# Fitting an antibody to a staphylococcal nuclease homologue

A surface that mixes hydrocarbon with charge poses two problems: a binder must cover the nonpolar groups closely, and it must offer partners to the polar groups it takes out of water. The staphylococcal nuclease homologue from Burkholderiales, possibly one domain of a larger protein, presented such a surface to an antibody Fv. All structures and outcomes described here were computed, and none was measured experimentally.

Target sequence: MLSATLLCLVVGISDGDTLTARCGQPGAYEQVKVRIHTIDAPERKQPFGNRSRESLSELCFQQQARIQHLDTDRYGRTVASVECRGKDVAQHQVSTGMAWENMRRDAVTP

Starting antibody: VH: EVKLEESGGGLVQPGGSMKLSCVASGFSFDNYQMNWVRQSPEKGLEWVAEIINLTGIIVTYYAESVKGRFTISSDKSKRSVYLQMNNLRAEDTGIYFCSLIGKGGDYWGQGTLVTVSS VL: QAVVTQESALTTSPGETVTLTCRSSTGAITDDDVVNWVQEKPDHLFTGLIGGTYYRFPGVPARFSGSLIGDKAALTITGAQTDDEAIYFCALLYGTHWVFGGGTKLTVL

This is the structural model for those sequences.
């Protein structure tokens, strides 16, 4: 189901679950807006929104990222898993309290 | 400590060619985002070209005004980034800076003057 | 052809808060955009201040901050100092191309 893993440079951070990257795949995706799979982060105006963005920025800004495309959402964003500096970004943001899991099927899955 | 040193500028006639060099130290030359930016009284700061190295994958970008005439390149063994400028025009006159942007900073060299004049 | 517009000049006094703005001809600047701020001091001494709209580079004084205000990007100097007198440029990323503003000359009197 996965189409490609891209090697990219993170050039912008929108909030704690969304970034902008320039990728080494000329033609179709020279610059992509990426929504990080499985998490929600506070928006900029919400409580802790700036701290959540700063956390993503410390991990990823101006870093090489591995971006595995999973889907395109209804807004045209690439929904992807992202690894910066050897760390899974979704896991980092959740474990540091900067984002919530939004793909959680309920922790009580039998 | 990141240091950038430009060289290769000078006087050249229209239609001529010139190659600029930027020697970089104080960071890993395996992964980088580097730019050439020029400054003139008429246009202020103008981005010229960018080279990005992503673990051996080289990506280059050019301003429309220089595309087809200028080529940005790098040589890892010399820790250098170059700007080959062909078919130069009077409007290419300016001070050319190399810059490196990364997590640790946005560093600029001191510039090298290029004058394109008859 | 995208144009990035800045105030041509601003004057402030030591200790005052001053805000420089950066406007895109293509529409509002949002969190989806990438904005860099660079300071030029005499004899072409350039120093990057802010990357990615908000990120203050290490070594840049804490009085500098990046933000969005309305439809524009902003650089705010909280408690301006006399050695902040300089020309300040913003740059916006449009797809694969960077575009610089015309620069704001800040005078501190």
């Amino acid at each position: 189901m996965l189409s490609a893993t891209l090697l990219c440079l993170v050039v912008g951070i929108s909030d704690g679950d969304t970034l902008t990257a320039r990728c080494g795949q000329p033609g179709a995706y020279e610059q992509v807006k990426v929504r990080i799979h499985t998490i929600d982060a506070p928006e900029r105006k919400q409580p802790f929104g700036n701290r959540s963005r700063e956390s993503l920025s410390e991990l990823c800004f101006q870093q090489q990222a591995r971006i595995q495309h999973l889907d395109t959402d209804r807004y045209g964003r690439t929904v992807a898993s992202v690894e910066c500096r050897g760390k899974d970004v979704a896991q980092h943001q959740v474990s540091t309290g900067m984002a919530w899991e939004n793909m959680r099927r309920d922790a009580v899955t039998p | 400590e990141v240091k950038l040193e430009e060289s290769g500028g000078g006087l050249v006639q229209p239609g001529g060619s010139m190659k600029l060099s930027c020697v970089a130290s104080g960071f890993s030359f395996d992964n980088y985002q580097m730019n050439w930016v020029r400054q003139s009284p008429e246009k202020g700061l103008e981005w010229v070209a960018e080279i990005i190295n992503l673990t051996g994958i080289i990506v280059t970008y050019y301003a429309e005004s220089v595309k087809g005439r200028f080529t940005i390149s790098s040589d890892k063994s010399k820790r250098s980034v170059y700007l080959q400028m062909n078919n130069l025009r009077a409007e290419d006159t300016g001070i050319y800076f190399c810059s490196l942007i990364g997590k640790g900073g946005d560093y600029w060299g001191q510039g090298t003057l290029v004058t394109v004049s008859s | 052809q995208a144009v990035v517009t800045q105030e041509s000049a601003l004057t402030t006094s030591p200790g005052e808060t001053v805000t420089l703005t950066c406007r895109s001809s293509t529409g509002a600047i949002t969190d989806d955009d990438v904005v860099n701020w660079v300071q030029e001091k005499p004899d072409h001494l350039f120093t990057g201040l802010i990357g990615g709209t908000y990120y203050r580079f290490p070594g840049v004084p804490a009085r500098f901050s990046g933000s969005l205000i309305g439809d524009k990007a902003a650089l705010t100097i909280t408690g301006a100092q006399t050695d902040d007198e300089a020309i300040y440029f913003c740059a916006l990323l449009y797809g694969t191309h960077w575009v610089f503003g015309g620069g704001t000359k800040l005078t501190v009197l």

Numbering runs sequentially along each chain, without an antibody numbering scheme. In the starting model, heavy-chain Gln33, Ile52 and Leu54 gathered around target Leu9, while light-chain Val34 and Tyr55 covered target Val11 and Phe61, respectively. Salt bridges joined heavy-chain Glu50 to target Arg22, heavy-chain Lys103 to target Glu58, light-chain Asp31 to target Arg44, and light-chain Asp32 to target Lys33.

Each variant was built from and compared with the best design so far, called the reference.

## The strand at target Leu7 and the patch at target Phe61

The heavy-chain Ile57Gln/Gly104Gln variant was predicted to bind more strongly than the starting antibody. In CDR-H2, Ile57 had only grazed target Leu7 and Gly24, whereas glutamine hydrogen-bonded to the Leu7 backbone. An amide can satisfy an exposed strand edge as a hydrocarbon cannot. Position 104 in CDR-H3 made no lasting contact with either residue in place, so the new bond was the likelier, though unproven, explanation. Both replacements entered the reference.

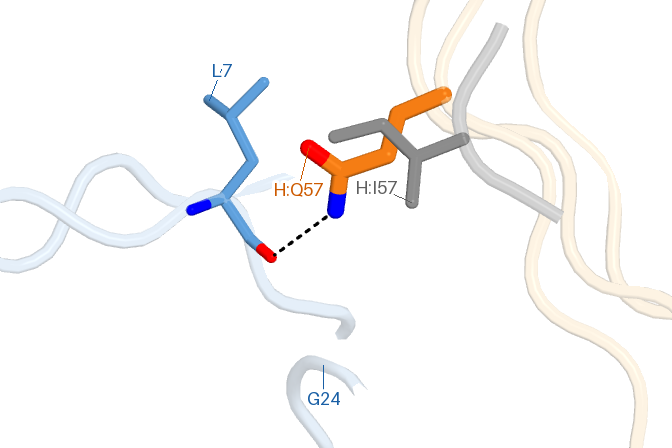
Heavy-chain Ile57Gln near target Leu7 and Gly24, with the old side chain gray, the new one orange and target residues blue. Only one of the repeated predictions is pictured each time, with dashes for its possible hydrogen bonds; a bond that most other predictions lack is treated as absent in the text.

Heavy-chain Gly105Ser with light-chain Tyr55His came out far behind the reference in the prediction. Gly105 in CDR-H3 had made no lasting target contact, and Tyr55 in CDR-L2 had rested against target Phe61. The variant could not be placed reliably on the target, leaving no contacts to explain the loss.

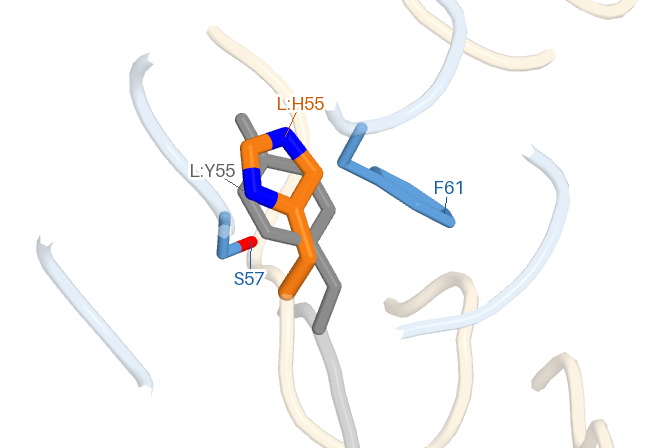
Light-chain Tyr55His with target Ser57 and Phe61.

Heavy-chain Ile101Asn with light-chain Tyr55His/Phe57Tyr seemed to help predicted binding. His55 kept the contact with target Phe61 and added a hydrogen bond to target Ser57, as suits a ring that is both aromatic and polar. Tyr57 settled against Phe61, which its predecessor had only brushed. In CDR-H3, Asn101 replaced a marginal contact with target Gln62 by a hydrogen bond from its own backbone.

Elsewhere, the backbones of light-chain Asp32 and Gly95 gained bonds to target Gln31, while heavy-chain Tyr61 and light-chain Thr96 lost hold of target Arg22. Credit could not be divided, but His55 was evidently acceptable in this setting. All three replacements were carried forward.

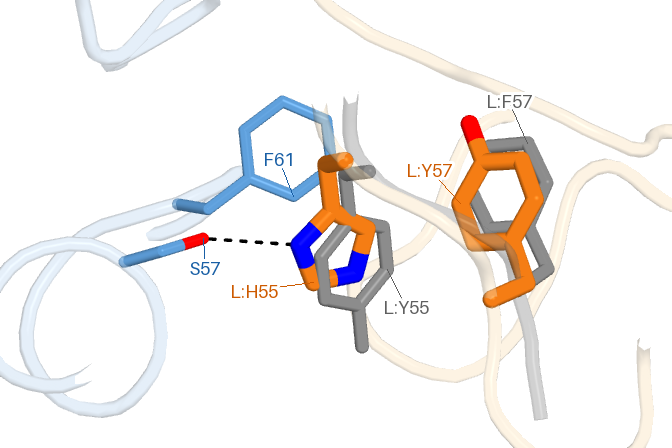
Light-chain Tyr55His/Phe57Tyr with target Ser57 and Phe61.

## Around target Leu9, Gln62 and Arg44

The heavy-chain Ser28Thr/Gln33Met variant, altered in CDR-H1, was predicted to bind less strongly. Position 28 stayed clear of the target. Methionine preserved the contact of Gln33 with target Leu9 but could not reproduce its hydrogen bond to target Gln62, and the bond from heavy-chain Asn101 to Gln62 also vanished. New contacts with target Gln64 and Arg22 apparently did not compensate in this combination. The reference stood.

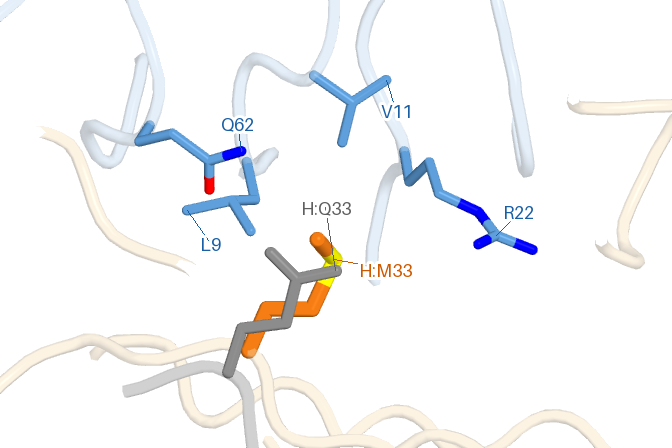
Heavy-chain Gln33Met among target Leu9, Val11, Arg22 and Gln62.

Heavy-chain Leu54Phe with light-chain Tyr54Thr was computed to fall far behind. The CDR-H2 leucine had fitted against target Leu7, Cys8, Leu9 and Tyr29; phenylalanine exchanged Leu7 for Gln64, and the heavy-chain bonds to target Gln62 disappeared. In CDR-L2, tyrosine had lain against target Arg44 and hydrogen-bonded to it, but the short threonine scarcely reached. The salt bridge from light-chain Asp31 to Arg44 was lost too. Either disturbance could have been costly.

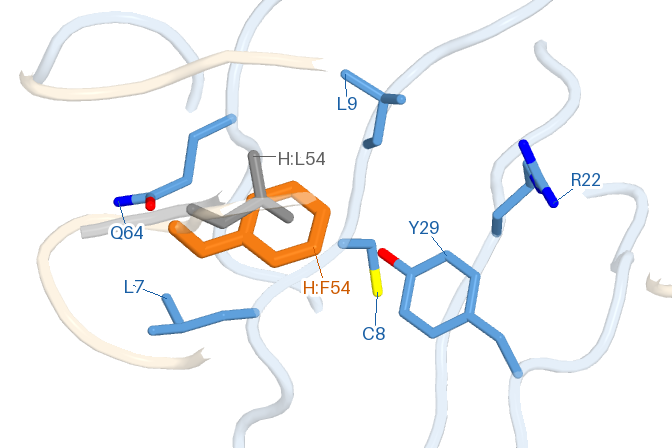
Heavy-chain Leu54Phe beside target Leu7, Cys8, Leu9, Tyr29 and Gln64.

Light-chain Asp31Met/Gly52Phe seemed to hurt modelled binding badly. Methionine in CDR-L1 still touched target Arg44 but had no charge for a salt bridge. Phenylalanine in CDR-L2 pressed against target Val11, Gly12, Ile13 and Phe61, which glycine had only skimmed. Meanwhile heavy-chain Gln33 switched its hydrogen bond from target Gln62 to Arg22, suggesting that the added bulk had shifted the antibody. More hydrophobic contact did not ensure a better design.

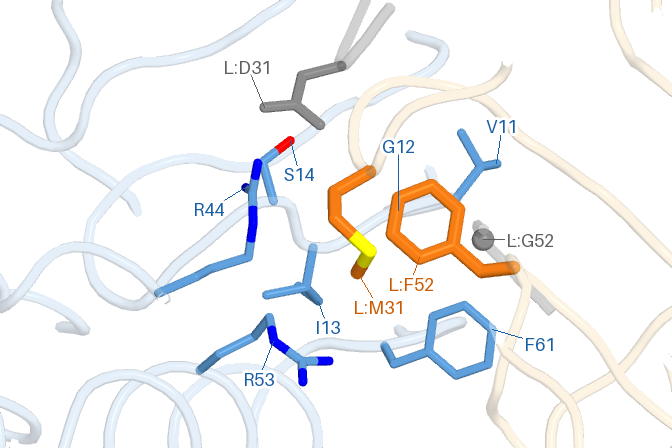
Light-chain Gly52Phe and Asp31Met with target Val11, Gly12, Ile13, Ser14, Arg44 and Phe61.

Heavy-chain Asn101Ile with light-chain Trp98Tyr was expected to bind less strongly. The restored isoleucine leaned on target Gln62 without the backbone hydrogen bond, and the light-chain bonds to target Gln31 were lost. Either aromatic residue at position 98 of CDR-L3 lay just within reach of target Arg22. This reversal of earlier gains supported a role for Asn101, perhaps through loop conformation, although the second replacement left room for doubt.

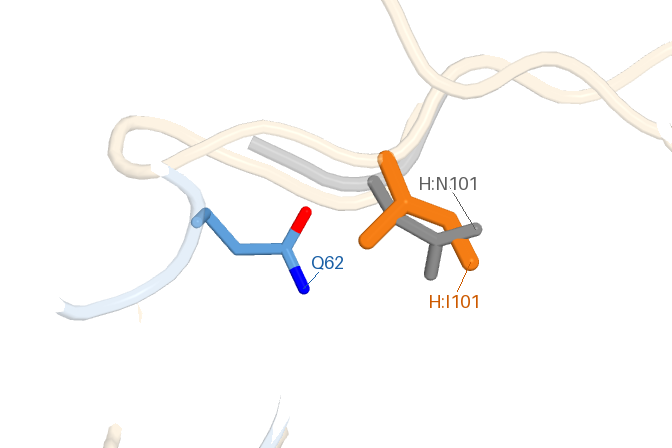
Heavy-chain Asn101Ile beside target Gln62.

Light-chain Asp31His/Tyr54Phe/Thr96Pro came out behind the reference in the model. His31 contacted target Ser14 and Arg44 but offered Arg44 a hydrogen bond in place of a salt bridge. Phe54, lacking the hydroxyl, left Arg44 for target Arg53. In CDR-L3, Pro96 made a backbone bond to target Arg22, which threonine had hardly touched, while bonds to target Gln31 and Gln62 were lost elsewhere. Arg44 plausibly preferred a carboxylate and a phenol as partners.

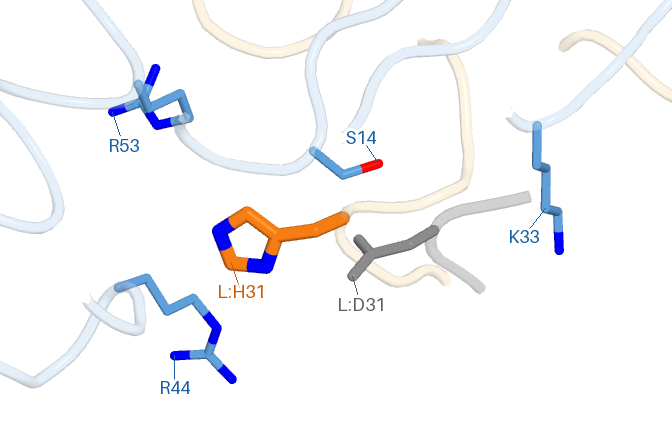
Light-chain Asp31His with target Ser14, Lys33, Arg44 and Arg53.

Heavy-chain Leu54Ile with light-chain Gly51Arg seemed severely harmful to predicted binding, and no dependable complex emerged. Isoleucine moved the branch point of a side chain that had nestled against target Leu7, Cys8, Leu9 and Tyr29. Arginine put bulk and charge at a framework position close to target Phe61. Either might have spoiled the fit.

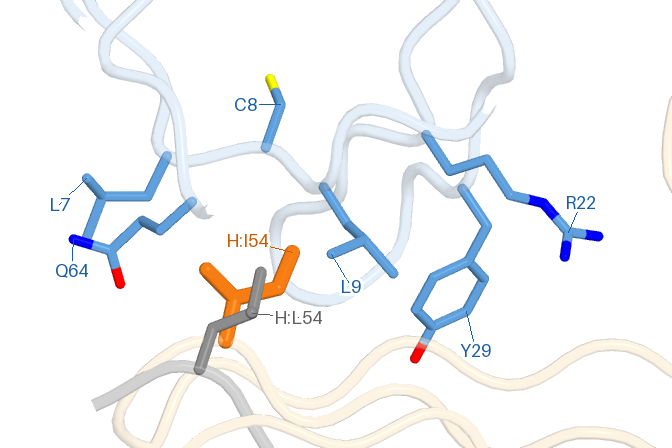
Heavy-chain Leu54Ile beside target Leu7, Cys8, Leu9, Tyr29 and Gln64.

## The CDR3 loops and their neighbors

Heavy-chain Gln33Met/Gly105Ser with light-chain Tyr94Ile was predicted to bind about as strongly as the reference, which was retained. Met33 again touched target Leu9 without bonding to Gln62, and heavy-chain Asn101 and Lys103 lost hydrogen bonds. This time, however, the Ser105 backbone bonded to target Gln62, and heavy-chain Asn31 engaged target Gln64. Position 94 in CDR-L3 stayed out of contact. A substitute partner for Gln62 may explain why methionine was tolerated here. Ser105, like His55, was therefore not harmful in every setting.

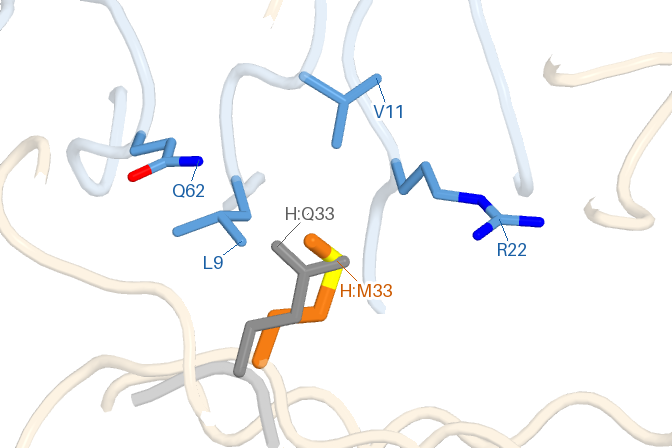
Heavy-chain Gln33Met with target Leu9, Val11, Arg22 and Gln62.

Light-chain Asp32Trp/Leu93Gly came out about level in the prediction and was not adopted. Tryptophan in CDR-L1 gave up the salt bridge to target Lys33 but spread over Lys33, Gly76 and Arg77, keeping its backbone bond to target Gln31. Glycine in CDR-L3 traded the leucine's contacts with target Arg22 and Gln31 for a backbone bond to Gln31. The broad indole contact may have offset the lost charge pair.

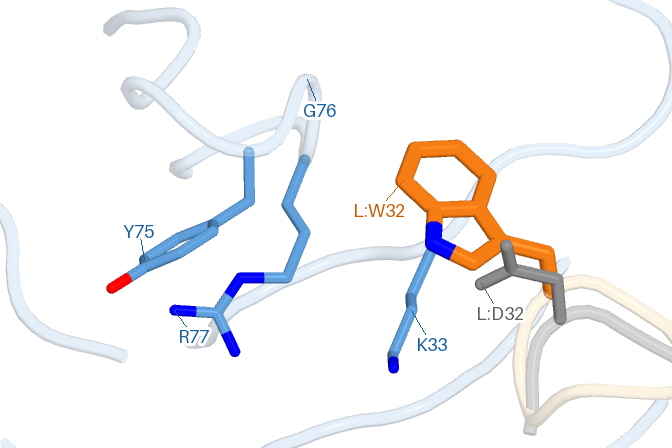
Light-chain Asp32Trp with target Lys33, Tyr75, Gly76 and Arg77.

Heavy-chain Gly102Ile with light-chain Gly95Lys seemed to do little to predicted binding, and the reference remained. Position 102 in CDR-H3 stayed on the fringe of target Gln62. Lys95 in CDR-L3 kept the glycine's bond to target Gln31, a main-chain interaction that needs no particular side chain.

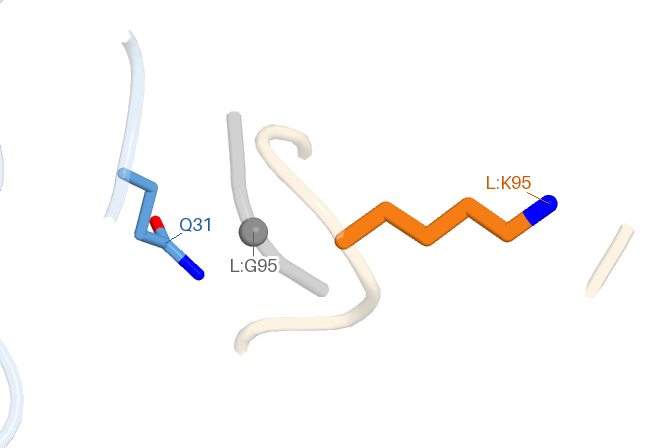
Light-chain Gly95Lys near target Gln31, with the old binder laid onto the new pose.

Heavy-chain Gly102Val with light-chain Tyr54Gly was predicted to bind less strongly. Valine remained marginal to target Gln62, although the neighboring Asn101 lost its bond there. Glycine removed both the ring and the hydroxyl that had held target Arg44. Because the similar isoleucine had been tolerated at 102, loss of the tyrosine was the likelier cause.

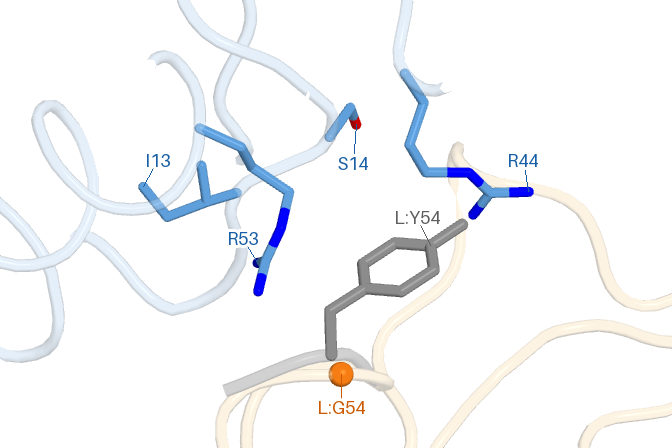
Light-chain Tyr54Gly with target Ile13, Ser14, Arg44 and Arg53.

## The CDR2 loops and their surroundings

Heavy-chain Glu50Ile with light-chain Gly52Thr fell far behind in the computation, giving no trustworthy binding geometry. Isoleucine removed the CDR-H2 carboxylate paired with target Arg22. Threonine added a branched side chain where glycine had closely approached target Val11, Gly12, Ile13 and Phe61. An unpartnered charge and crowding were both possible causes.

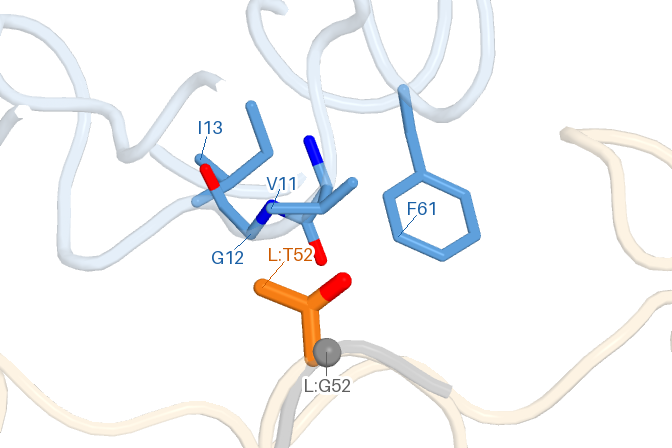
Light-chain Gly52Thr near target Val11, Gly12, Ile13 and Phe61, with the variant laid onto the earlier design's pose.

Heavy-chain Ser28Thr/Asn53Ser seemed to help predicted binding, and both replacements were carried forward. Neither position made lasting target contact before or after. Nearby, heavy-chain Thr55, Gln57 and Tyr61 formed hydrogen bonds to target Gln64, the Leu7 backbone and Glu30, respectively; the Gln57 bond had lapsed in the preceding reference. Heavy-chain Leu54 drew away from target Leu9. The gain was presumably indirect, perhaps a reseating of CDR-H2, where position 53 lies.

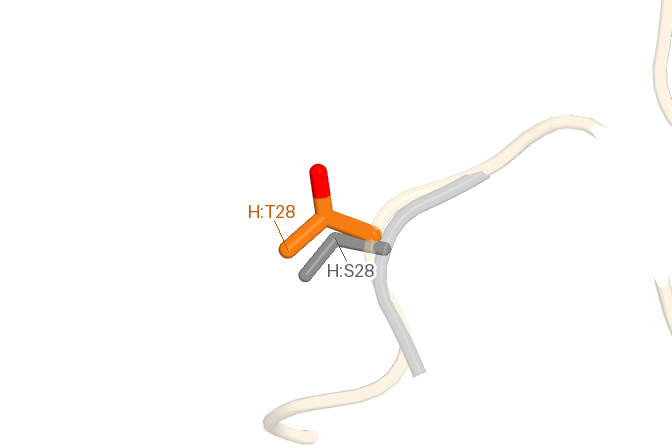
Heavy-chain Ser28Thr, with no target residue close enough to be drawn.

Heavy-chain Leu54Ser with light-chain Gly52Ser was expected to bind far less strongly, and the model found no convincing complex. The first serine removed hydrocarbon that had lain against target Cys8 and Gln64. The second added a polar group near target Val11, Gly12 and Phe61. Both positions had featured in earlier large losses, but their contributions could not be separated.

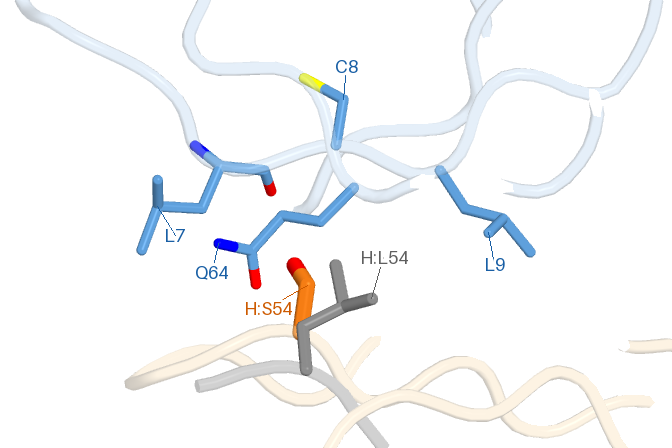
Heavy-chain Leu54Ser with target Leu7, Cys8, Leu9 and Gln64.

## What the site favored

The best design combined heavy-chain Ser28Thr/Asn53Ser/Ile57Gln/Ile101Asn/Gly104Gln with light-chain Tyr55His/Phe57Tyr. It was predicted to bind far better than the starting antibody, with a confidently modelled interface.

Final antibody: VH: EVKLEESGGGLVQPGGSMKLSCVASGFTFDNYQMNWVRQSPEKGLEWVAEIISLTGQIVTYYAESVKGRFTISSDKSKRSVYLQMNNLRAEDTGIYFCSLNGKQGDYWGQGTLVTVSS VL: QAVVTQESALTTSPGETVTLTCRSSTGAITDDDVVNWVQEKPDHLFTGLIGGTYHRYPGVPARFSGSLIGDKAALTITGAQTDDEAIYFCALLYGTHWVFGGGTKLTVL

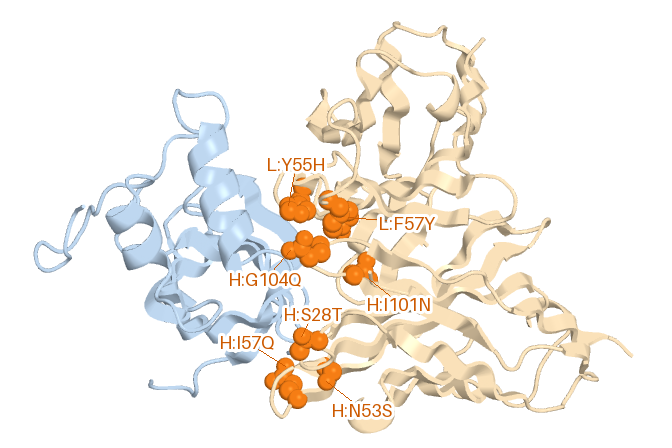
The whole final complex, with the target pale blue, the binder pale orange and side chains that differ from the start as orange spheres.

Since replacements were always made together, the preferences at individual positions remain inferences. On the heavy chain, the predictions favored an acid at 50 for target Arg22, a base at 103 for target Glu58, and hydrocarbon at 52 over target Leu9, with leucine at 54 beside target Cys8. They favored polar residues around this patch: Gln33 and Asn101 at target Gln62, Thr55 at target Gln64, and Gln57 at the target Leu7 backbone, supported by a small serine at 53.

On the light chain, they favored Asp31 and Tyr54 around target Arg44, valine at 34 over target Val11, and a hydrogen-bonding ring at 55 between target Ser57 and Phe61. Positions 32, 93 and 95, which met target Gln31 at least partly through their backbones in the variants tried, allowed more freedom.

The predictions argued against adding side chains at light-chain Gly51 or Gly52, reshaping heavy-chain Leu54, or removing the partners of target Arg22 and Arg44. They favored a close nonpolar fit ringed by matched charges and hydrogen bonds over simply adding hydrophobic bulk.